# Designing a minibinder for an Asgard DsrE/DsrF-like protein

The target is a DsrE/DsrF-like family protein from the Asgard group.

Target sequence: MRKQLFVLFNFNKGIFTHILLNVLDLAEKGYEAGVIFESEACKFVKEFEGKKFKKFEQVKEKKLIYAVCEVCAKSMNALDSARRQGLPINGELSGHPPLRSWIKLDYDVMLI

Starting minibinder: GAAILAEMARRLYGGFKTADEAVDFASDLAKQIERQLAEVEPGSDDARELERLDDDVDDIKTAFLLNQDLGSPPAQRAYRRLVRVFERFLALQ

Modelled complex:
């Protein structure tokens, strides 16, 4: 069965929302699917903290956020927010989450 | 309280300048719905209506997040739906 990883770089609310919708749909249909927050998109972690947006809350509850980039979240003032939300902060590759673990597991990786 | 709902009515009927303002309003409405849902009898008709309103608010947030141009037809439809959801919520007060 195909496995999908979305790596979100762009701080675009439309793209963000489409990713949430598809990650949830894929997971509900029995696919392995997740999202990594990178670069400026790390701002979404802080922006939606405590906002009661169910789609974001469901993605968190189902553990579909595979990583939040440590260095990028720090630069975007979202690192403390990611910690408060118990999200998986990863900086193993020079402060960024490596993609190799997912590639090894045969994930299709989409950088957006 | 009644003062909070009056303030929310002014925000809603005054219109939004940005999609972010609409999303913020929808978030505040969701908080009010959830507060009242905690106060009503589980499984009651009021609880069921509040749950439907909560789901409707989330769909409306999704619509504004997907349609940042408030002049676009989808955003205008989302705004009209938000008005109806707010009025349904007021009817339960």
């Amino acid at each position: 069965m195909r496995k999908q990883l979305f790596v979100l770089f762009n701080f675009n609310k439309g793209i963000f929302t489409h990713i949430l919708l598809n990650v949830l749909d894929l997971a509900e249909k029995g696919y392995e699917a997740g999202v990594i927050f990178e670069s400026e998109a790390c701002k979404f972690v802080k922006e939606f903290e405590g906002k009661k947006f169910k789609k974001f809350e469901q993605v968190k509850e189902k553990k579909l956020i595979y990583a939040v980039c440590e260095v990028c979240a720090k630069s975007m003032n979202a690192l403390d927010s990611a910690r408060r939300q118990g999200l998986p902060i990863n900086g193993e590759l020079s402060g960024h989450p490596p993609l190799r673990s997912w590639i090894k597991l045969d994930y299709d990786v989409m950088l957006i | 309280g009644a003062a909070i709902l009056a303030e929310m009515a002014r925000r809603l009927y005054g219109g939004f300048k940005t999609a972010d303002e609409a999303v913020d309003f929808a978030s505040d409405l969701a908080k009010q719905i959830e507060r009242q849902l905690a106060e009503v009898e589980p499984g009651s008709d009021d609880a069921r209506e509040l749950e439907r309103l909560d789901d409707d608010v989330d769909d409306i947030k999704t619509a504004f997040l997907l349609n940042q141009d408030l002049g676009s037809p989808p955003a205008q439809r989302a705004y009209r739906r938000l008005v109806r959801v707010f009025e349904r919520f007021l009817a339960l007060q």

Every structure and outcome here is a computed prediction, and nothing has been measured.

## Mutant 1: D58E and T62I

The swaps D58E and T62I, both in binder helix 3, together outperform the starting design in silico. Glu58 keeps aspartate's packing on target Phe53 and Lys54 and its hydrogen bond to the Lys54 backbone, and adds one to the Lys55 backbone. Binder positions 58 and 59 lose their salt bridges to Lys55. Where Thr62 touched target Leu21, the more hydrophobic Ile62 lies against Phe53 and Lys55. Either swap could explain the gain. This mutant becomes the parent, the best design so far, on which further swaps are made.

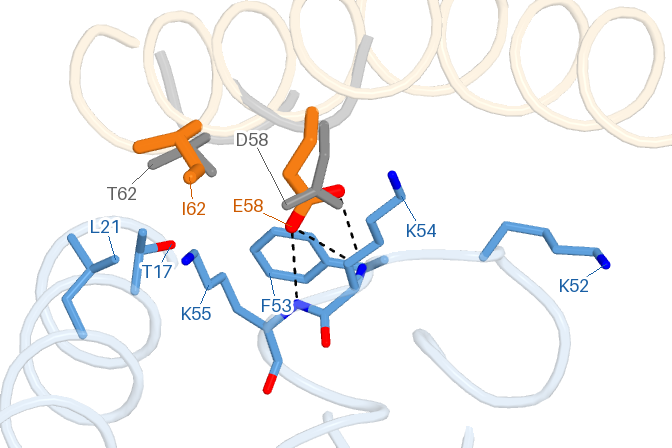
D58E and T62I near target Phe53, Lys54 and Lys55, with old side chains gray, new ones orange and target residues blue. Throughout, dashed lines are the polar contacts of just the one model drawn; the text counts only contacts that most of the models share.

## Mutant 2: L65K

L65K underperforms the parent in silico by a wide margin, and no reliable complex is predicted. In helix 3, Leu65 rests against target Lys13, Phe48 and Phe53. Lysine would bring a positive charge beside two aromatic rings and another lysine, probably a poor exchange for hydrophobic packing. Leucine stays.

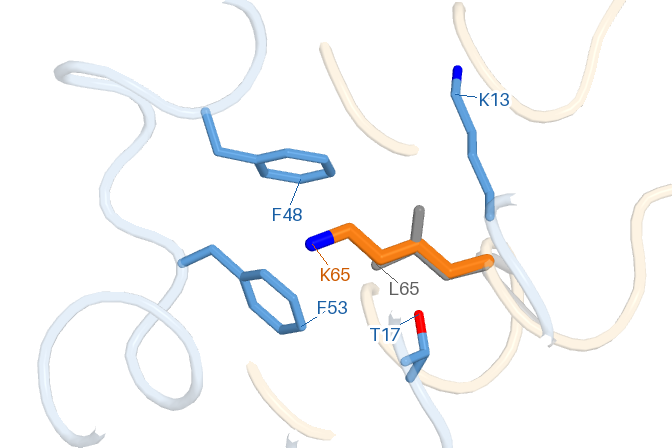
L65K laid onto the parent's pose, with target Lys13, Thr17, Phe48 and Phe53.

## Mutant 3: D20A

With D20A, the binder underperforms badly in silico and has no dependable placement on the target. Asp20, in helix 2, forms a salt bridge with target Lys13, which alanine cannot do. The loss could reflect that pairing or a broader need for an acidic or polar group here. The parent is kept.

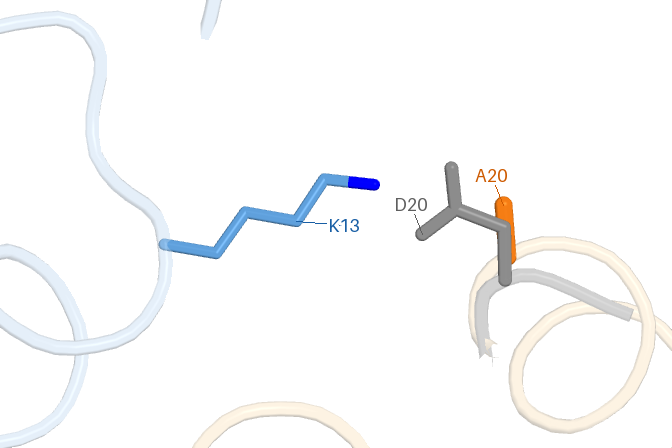
D20A beside target Lys13.

## Mutant 4: L66R

L66R heavily underperforms in silico, leaving the binding mode uncertain. Leu66, in helix 3, covers Gly14, Thr17 and His18 on a target helix. Because glycine has no side chain, it leaves room for a nonpolar neighbor to sit close. Arginine's long, charged side chain is probably ill suited to that role, and the swap is dropped.

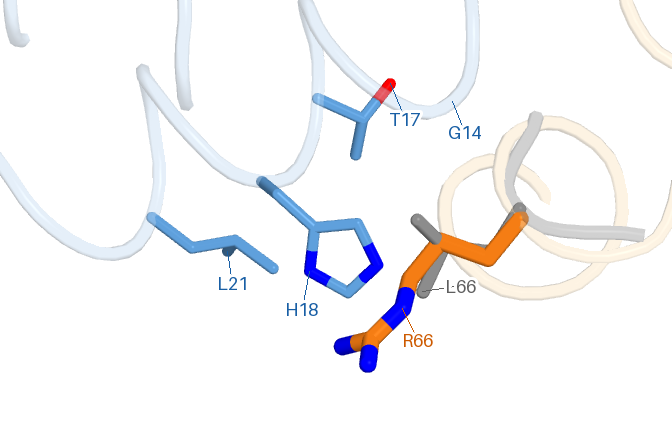
L66R superimposed on the parent's pose, near target Gly14, Thr17, His18 and Leu21.

## Mutant 5: S27L

In silico, S27L outperforms the parent. Ser27, in helix 2, donates a hydrogen bond to the backbone of target Lys51, whereas Leu27 packs along the loop of Lys51, Lys52 and Phe53. Lysine's hydrocarbon stem can make a good partner for leucine. The broader packing seems to outweigh the lost bond, even though binder Lys61 also loses its bond to Lys51 and Leu65 its contact with target Phe48. This is the new parent.

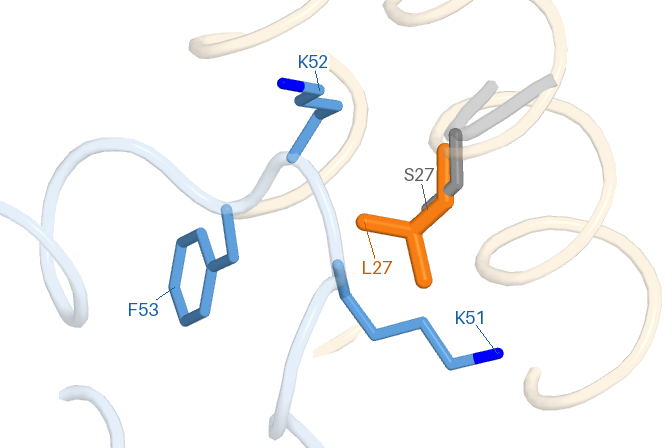
S27L against target Lys51, Lys52 and Phe53.

## Mutant 6: I62W

I62W greatly underperforms in silico, with no trustworthy docking. In the current parent, Ile62 sits among target Thr17, Leu21, Phe53 and Lys55. Tryptophan is also hydrophobic, but its rigid double ring probably needs more room than these neighbors allow. Isoleucine is retained.

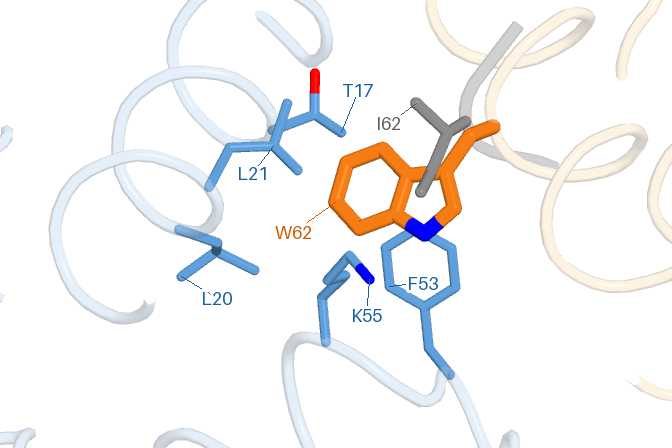
I62W among target Thr17, Leu20, Leu21, Phe53 and Lys55.

## Mutant 7: E34S and E58V

Combining E34S with E58V makes the binder underperform severely in silico, and its placement becomes unreliable. Glu34, in helix 2, packs against target Lys52 and forms a salt bridge with it, while Glu58 hydrogen-bonds to the backbone of target Lys54 and Lys55. Serine is short and neutral, and valine's side chain cannot hydrogen-bond. Either loss could matter, and neither swap is kept.

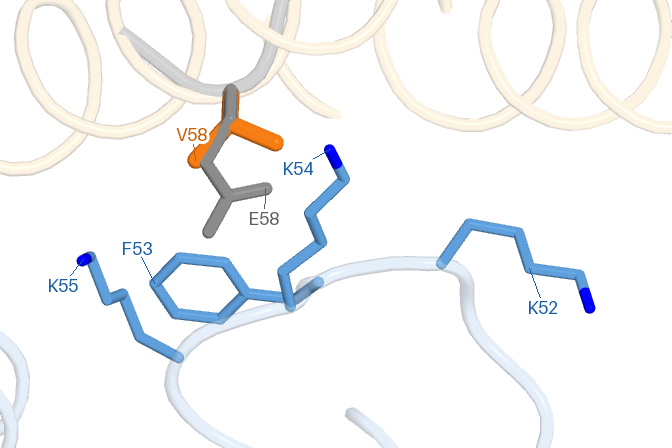
E58V laid onto the parent's pose, beside target Lys52, Phe53, Lys54 and Lys55.

## Mutant 8: L27Q and D54T

The pair L27Q and D54T underperforms by a large margin in silico and yields no credible complex. Glutamine puts a polar amide where Leu27 lies along the target's Lys51–Phe53 loop. Threonine removes the charge that lets binder Asp54, in helix 3, pair with target Lys54. Both are plausible costs, but they cannot be separated here. The parent stands.

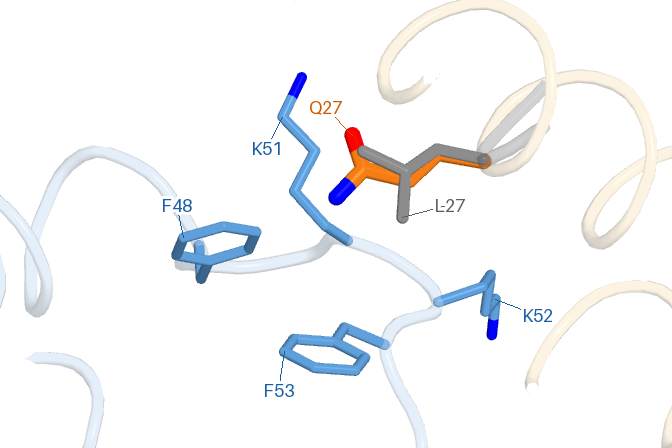
L27Q overlaid on the parent's pose, with target Phe48, Lys51, Lys52 and Phe53.

## Mutant 9: E34Q

E34Q sharply underperforms in silico, with no well-defined binding mode. Glutamine is nearly the size of glutamate and could in principle still pack on target Lys52, but it cannot form the salt bridge. This suggests that negative charge matters beside the lysine-rich loop, so Glu34 stays.

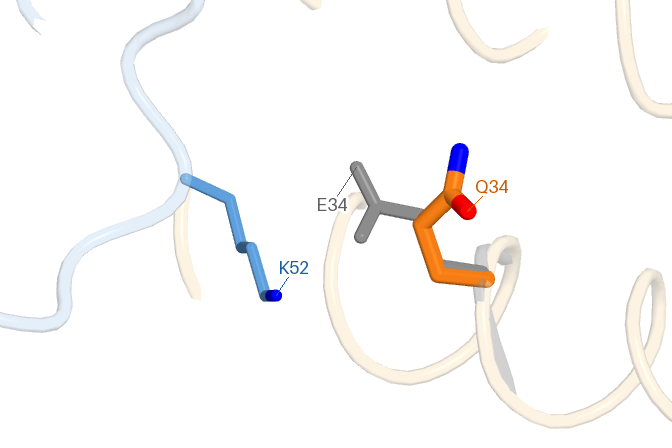
E34Q placed on the parent's pose, next to target Lys52.

## Mutant 10: E58D and I62V

Together, E58D and I62V underperform the parent dramatically in silico, leaving the pose in doubt. Each shortens a side chain by one carbon. Asp58 may fall short of the target Lys55 backbone, and Val62 may leave a gap between target Thr17, Leu21 and Phe53. The starting design does dock with Asp58, however, so aspartate is not ruled out in itself. Both swaps are discarded.

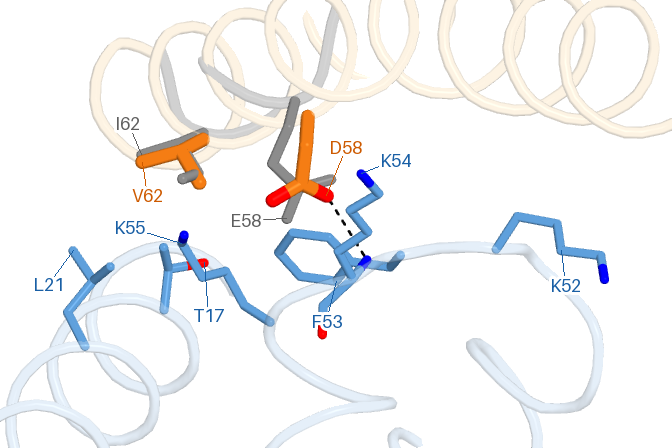
E58D and I62V with target Thr17, Leu21, Lys52, Phe53, Lys54 and Lys55.

## Mutant 11: L65W and L66S

The mutant carrying L65W and L66S strongly underperforms in silico and lacks a convincing docked structure. Tryptophan may crowd the spot where Leu65 meets target Lys13, Thr17 and Phe53. Serine would withdraw most of Leu66's cover from target Gly14, Thr17 and His18. The blame cannot be divided between them, and both leucines remain.

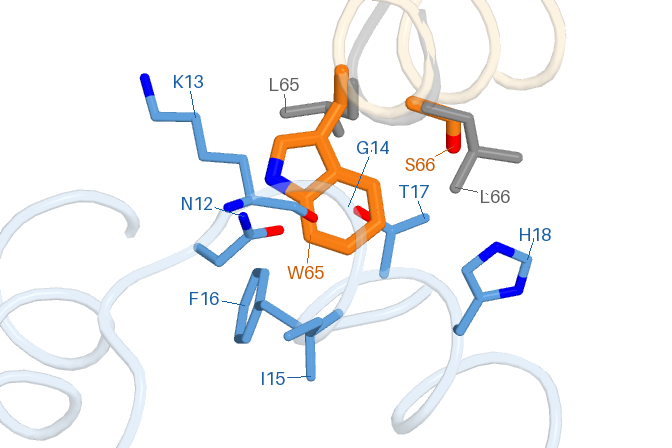
L65W and L66S laid onto the parent's pose, along target residues Asn12 through His18.

## Mutant 12: D55E and L66W

D55E with L66W underperforms drastically in silico, and the complex cannot be modelled with confidence. Binder Asp55, in helix 3, pairs with target Lys54, and glutamate keeps the charge but changes its reach. Tryptophan adds considerable bulk over target Gly14, Thr17 and His18. Crowding is a reasonable guess, although the longer acid could also be responsible. The parent is unchanged.

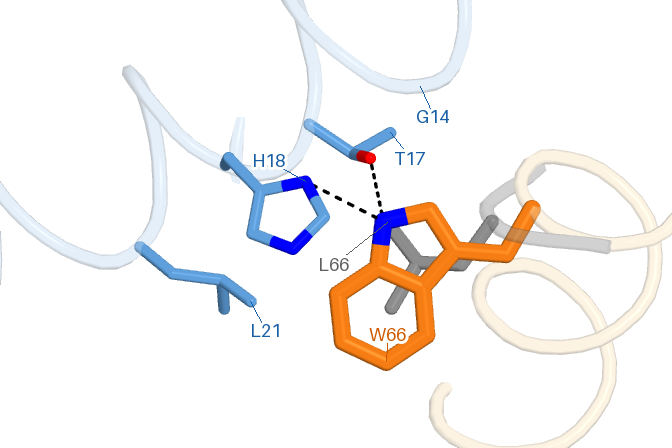
L66W beside target Gly14, Thr17, His18 and Leu21.

## Mutant 13: K61I

K61I outperforms the parent in silico by a wide margin. Lys61, in helix 3, hydrogen-bonds to the backbone of target Lys52 and packs against Phe53. Ile61 gives up the bond but keeps the packing. Binder Leu65 regains contact with target Phe48, while Asp20 comes near the like-charged target Glu47. The likely benefit is a compact nonpolar partner for Phe53, together with one less positive charge facing the target's lysines. This mutant takes over as parent.

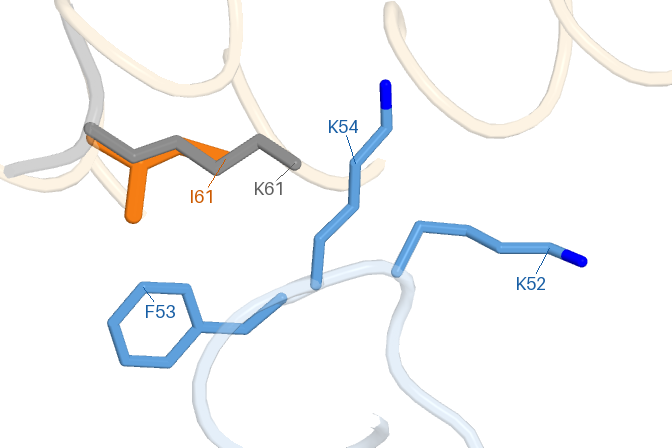
K61I near target Lys52, Phe53 and Lys54.

## Mutant 14: A30V

A30V performs about on par with the parent in silico. Alanine and valine at this helix 2 position both touch target Lys52, so the added bulk finds no new partner. Meanwhile, binder Glu34 gains a salt bridge to target Lys54 as Asp55 loses its own, perhaps an even trade. Ala30 is kept.

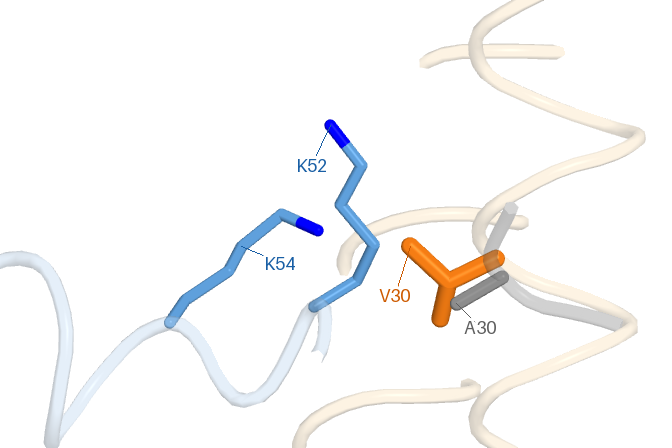
A30V with target Lys52 and Lys54.

## Mutant 15: I61F

In silico, I61F underperforms by a long way. Phe61 still contacts target Phe53, but its neighbors suffer: binder Leu27 loses target Phe53, Ile62 loses Thr17, and Leu65 loses Phe48. A new salt bridge from binder Asp54 to target Lys52 does not compensate. The ring appears to disturb the surrounding packing, so hydrophobicity alone is not enough. Ile61 stays.

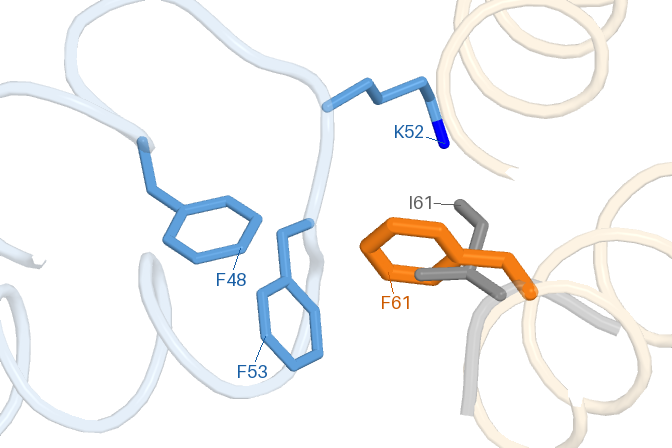
I61F beside target Phe48, Lys52 and Phe53.

## Mutant 16: D20E

D20E roughly matches the parent in silico. Glu20 loses aspartate's salt bridge to target Lys13 and remains close to target Glu47. Since that loss costs little, the bridge alone probably does not explain the result for D20A, which was made on an earlier parent. An acidic or polar side chain may be what counts, though the contacts do not show why. Asp20 is retained.

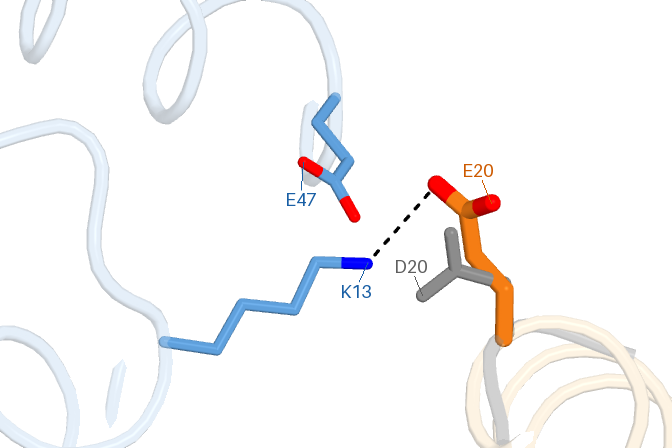
D20E near target Lys13 and Glu47.

## Mutant 17: L66A

L66A underperforms in silico, though less severely than L66R does against its own parent. Leucine spans target Gly14, Thr17 and His18, whereas alanine only grazes Gly14. The lost coverage is the likely cost, and the swap is not adopted.

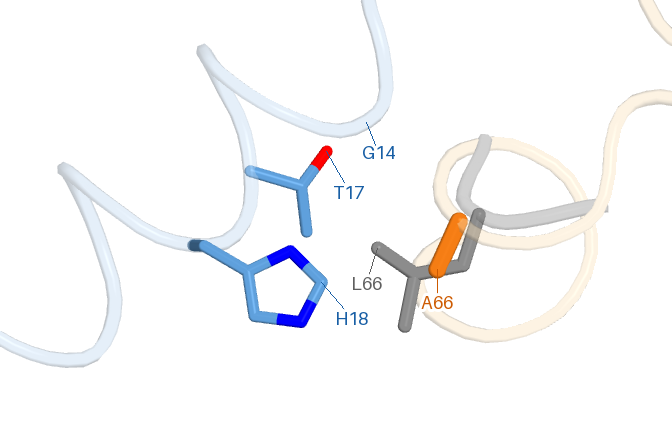
L66A facing target Gly14, Thr17 and His18.

## Mutant 18: L66F

With L66F, the binder is essentially level with the parent in silico. Phe66 preserves leucine's contacts with target Gly14, Thr17 and His18 and also reaches Leu21. This site evidently has room for a single ring, but the extra contact brings no clear gain. Leu66 remains.

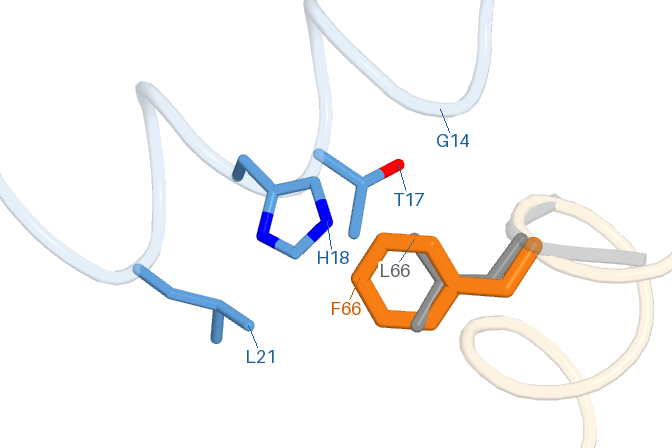
L66F against target Gly14, Thr17, His18 and Leu21.

## Mutant 19: E58N

E58N underperforms steeply in silico. Asn58 still touches target Lys54 and bonds to its backbone, but loses glutamate's packing on Phe53 and its bond to the Lys55 backbone. Asparagine is both shorter and uncharged, so reach and charge may each contribute. Glu58 is kept.

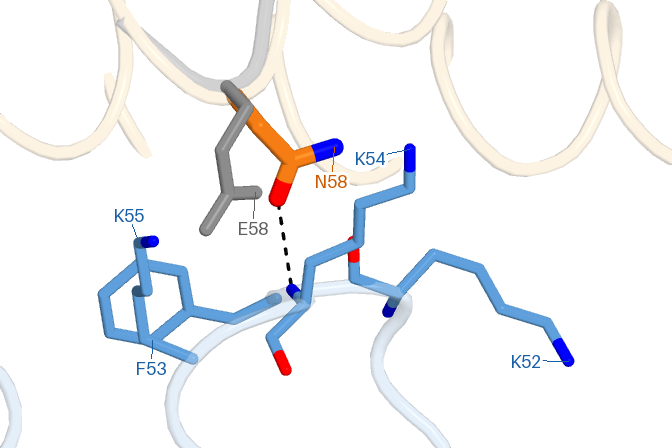
E58N beside target Lys52, Phe53, Lys54 and Lys55.

## The resulting design

The best design overall is mutant 13, which carries S27L, D58E, K61I and T62I. It far outperforms the starting design in silico, and its interface is predicted with confidence.

Final sequence: GAAILAEMARRLYGGFKTADEAVDFALDLAKQIERQLAEVEPGSDDARELERLDDDVEDIIIAFLLNQDLGSPPAQRAYRRLVRVFERFLALQ

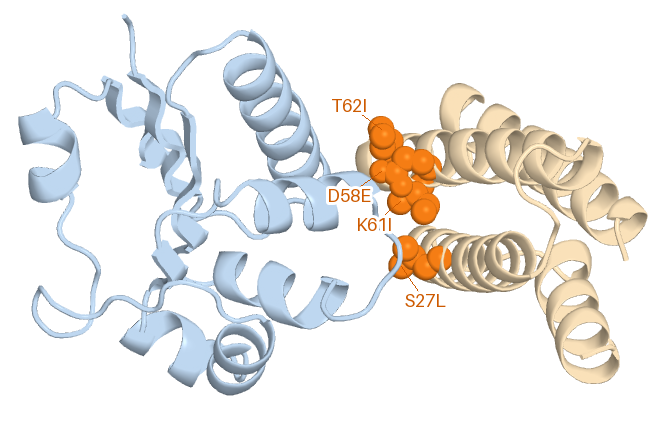
The whole final complex, with the target pale blue, the binder pale orange and the side chains that differ from the start as orange spheres.

## What this target wants from a binder

The predictions favor medium-sized aliphatic side chains around target Phe53. Binder Leu27, Ile61, Ile62 and Leu65 all meet this ring, with Leu65 also reaching Phe48. Beside them, position 66 needs enough nonpolar surface to cover target Gly14, Thr17 and His18, and leucine and phenylalanine serve about equally. Position 30 accepts alanine or valine.

Around that core, the predictions favor acids facing the target's lysines. Glu58 bonds to the backbone of target Lys54 and Lys55, and binder Asp54 and Asp55 pair with Lys54, although these two aspartates are never changed in isolation. Position 34 prefers glutamate to glutamine, even though it only packs against Lys52 in the final model. Either acid works at position 20.

The predictions disfavor positive charge at positions 61, 65 and 66, phenylalanine at 61, tryptophan at 62 and alanine at 66. They also argue against neutralizing the acids at 20, 34 and 58.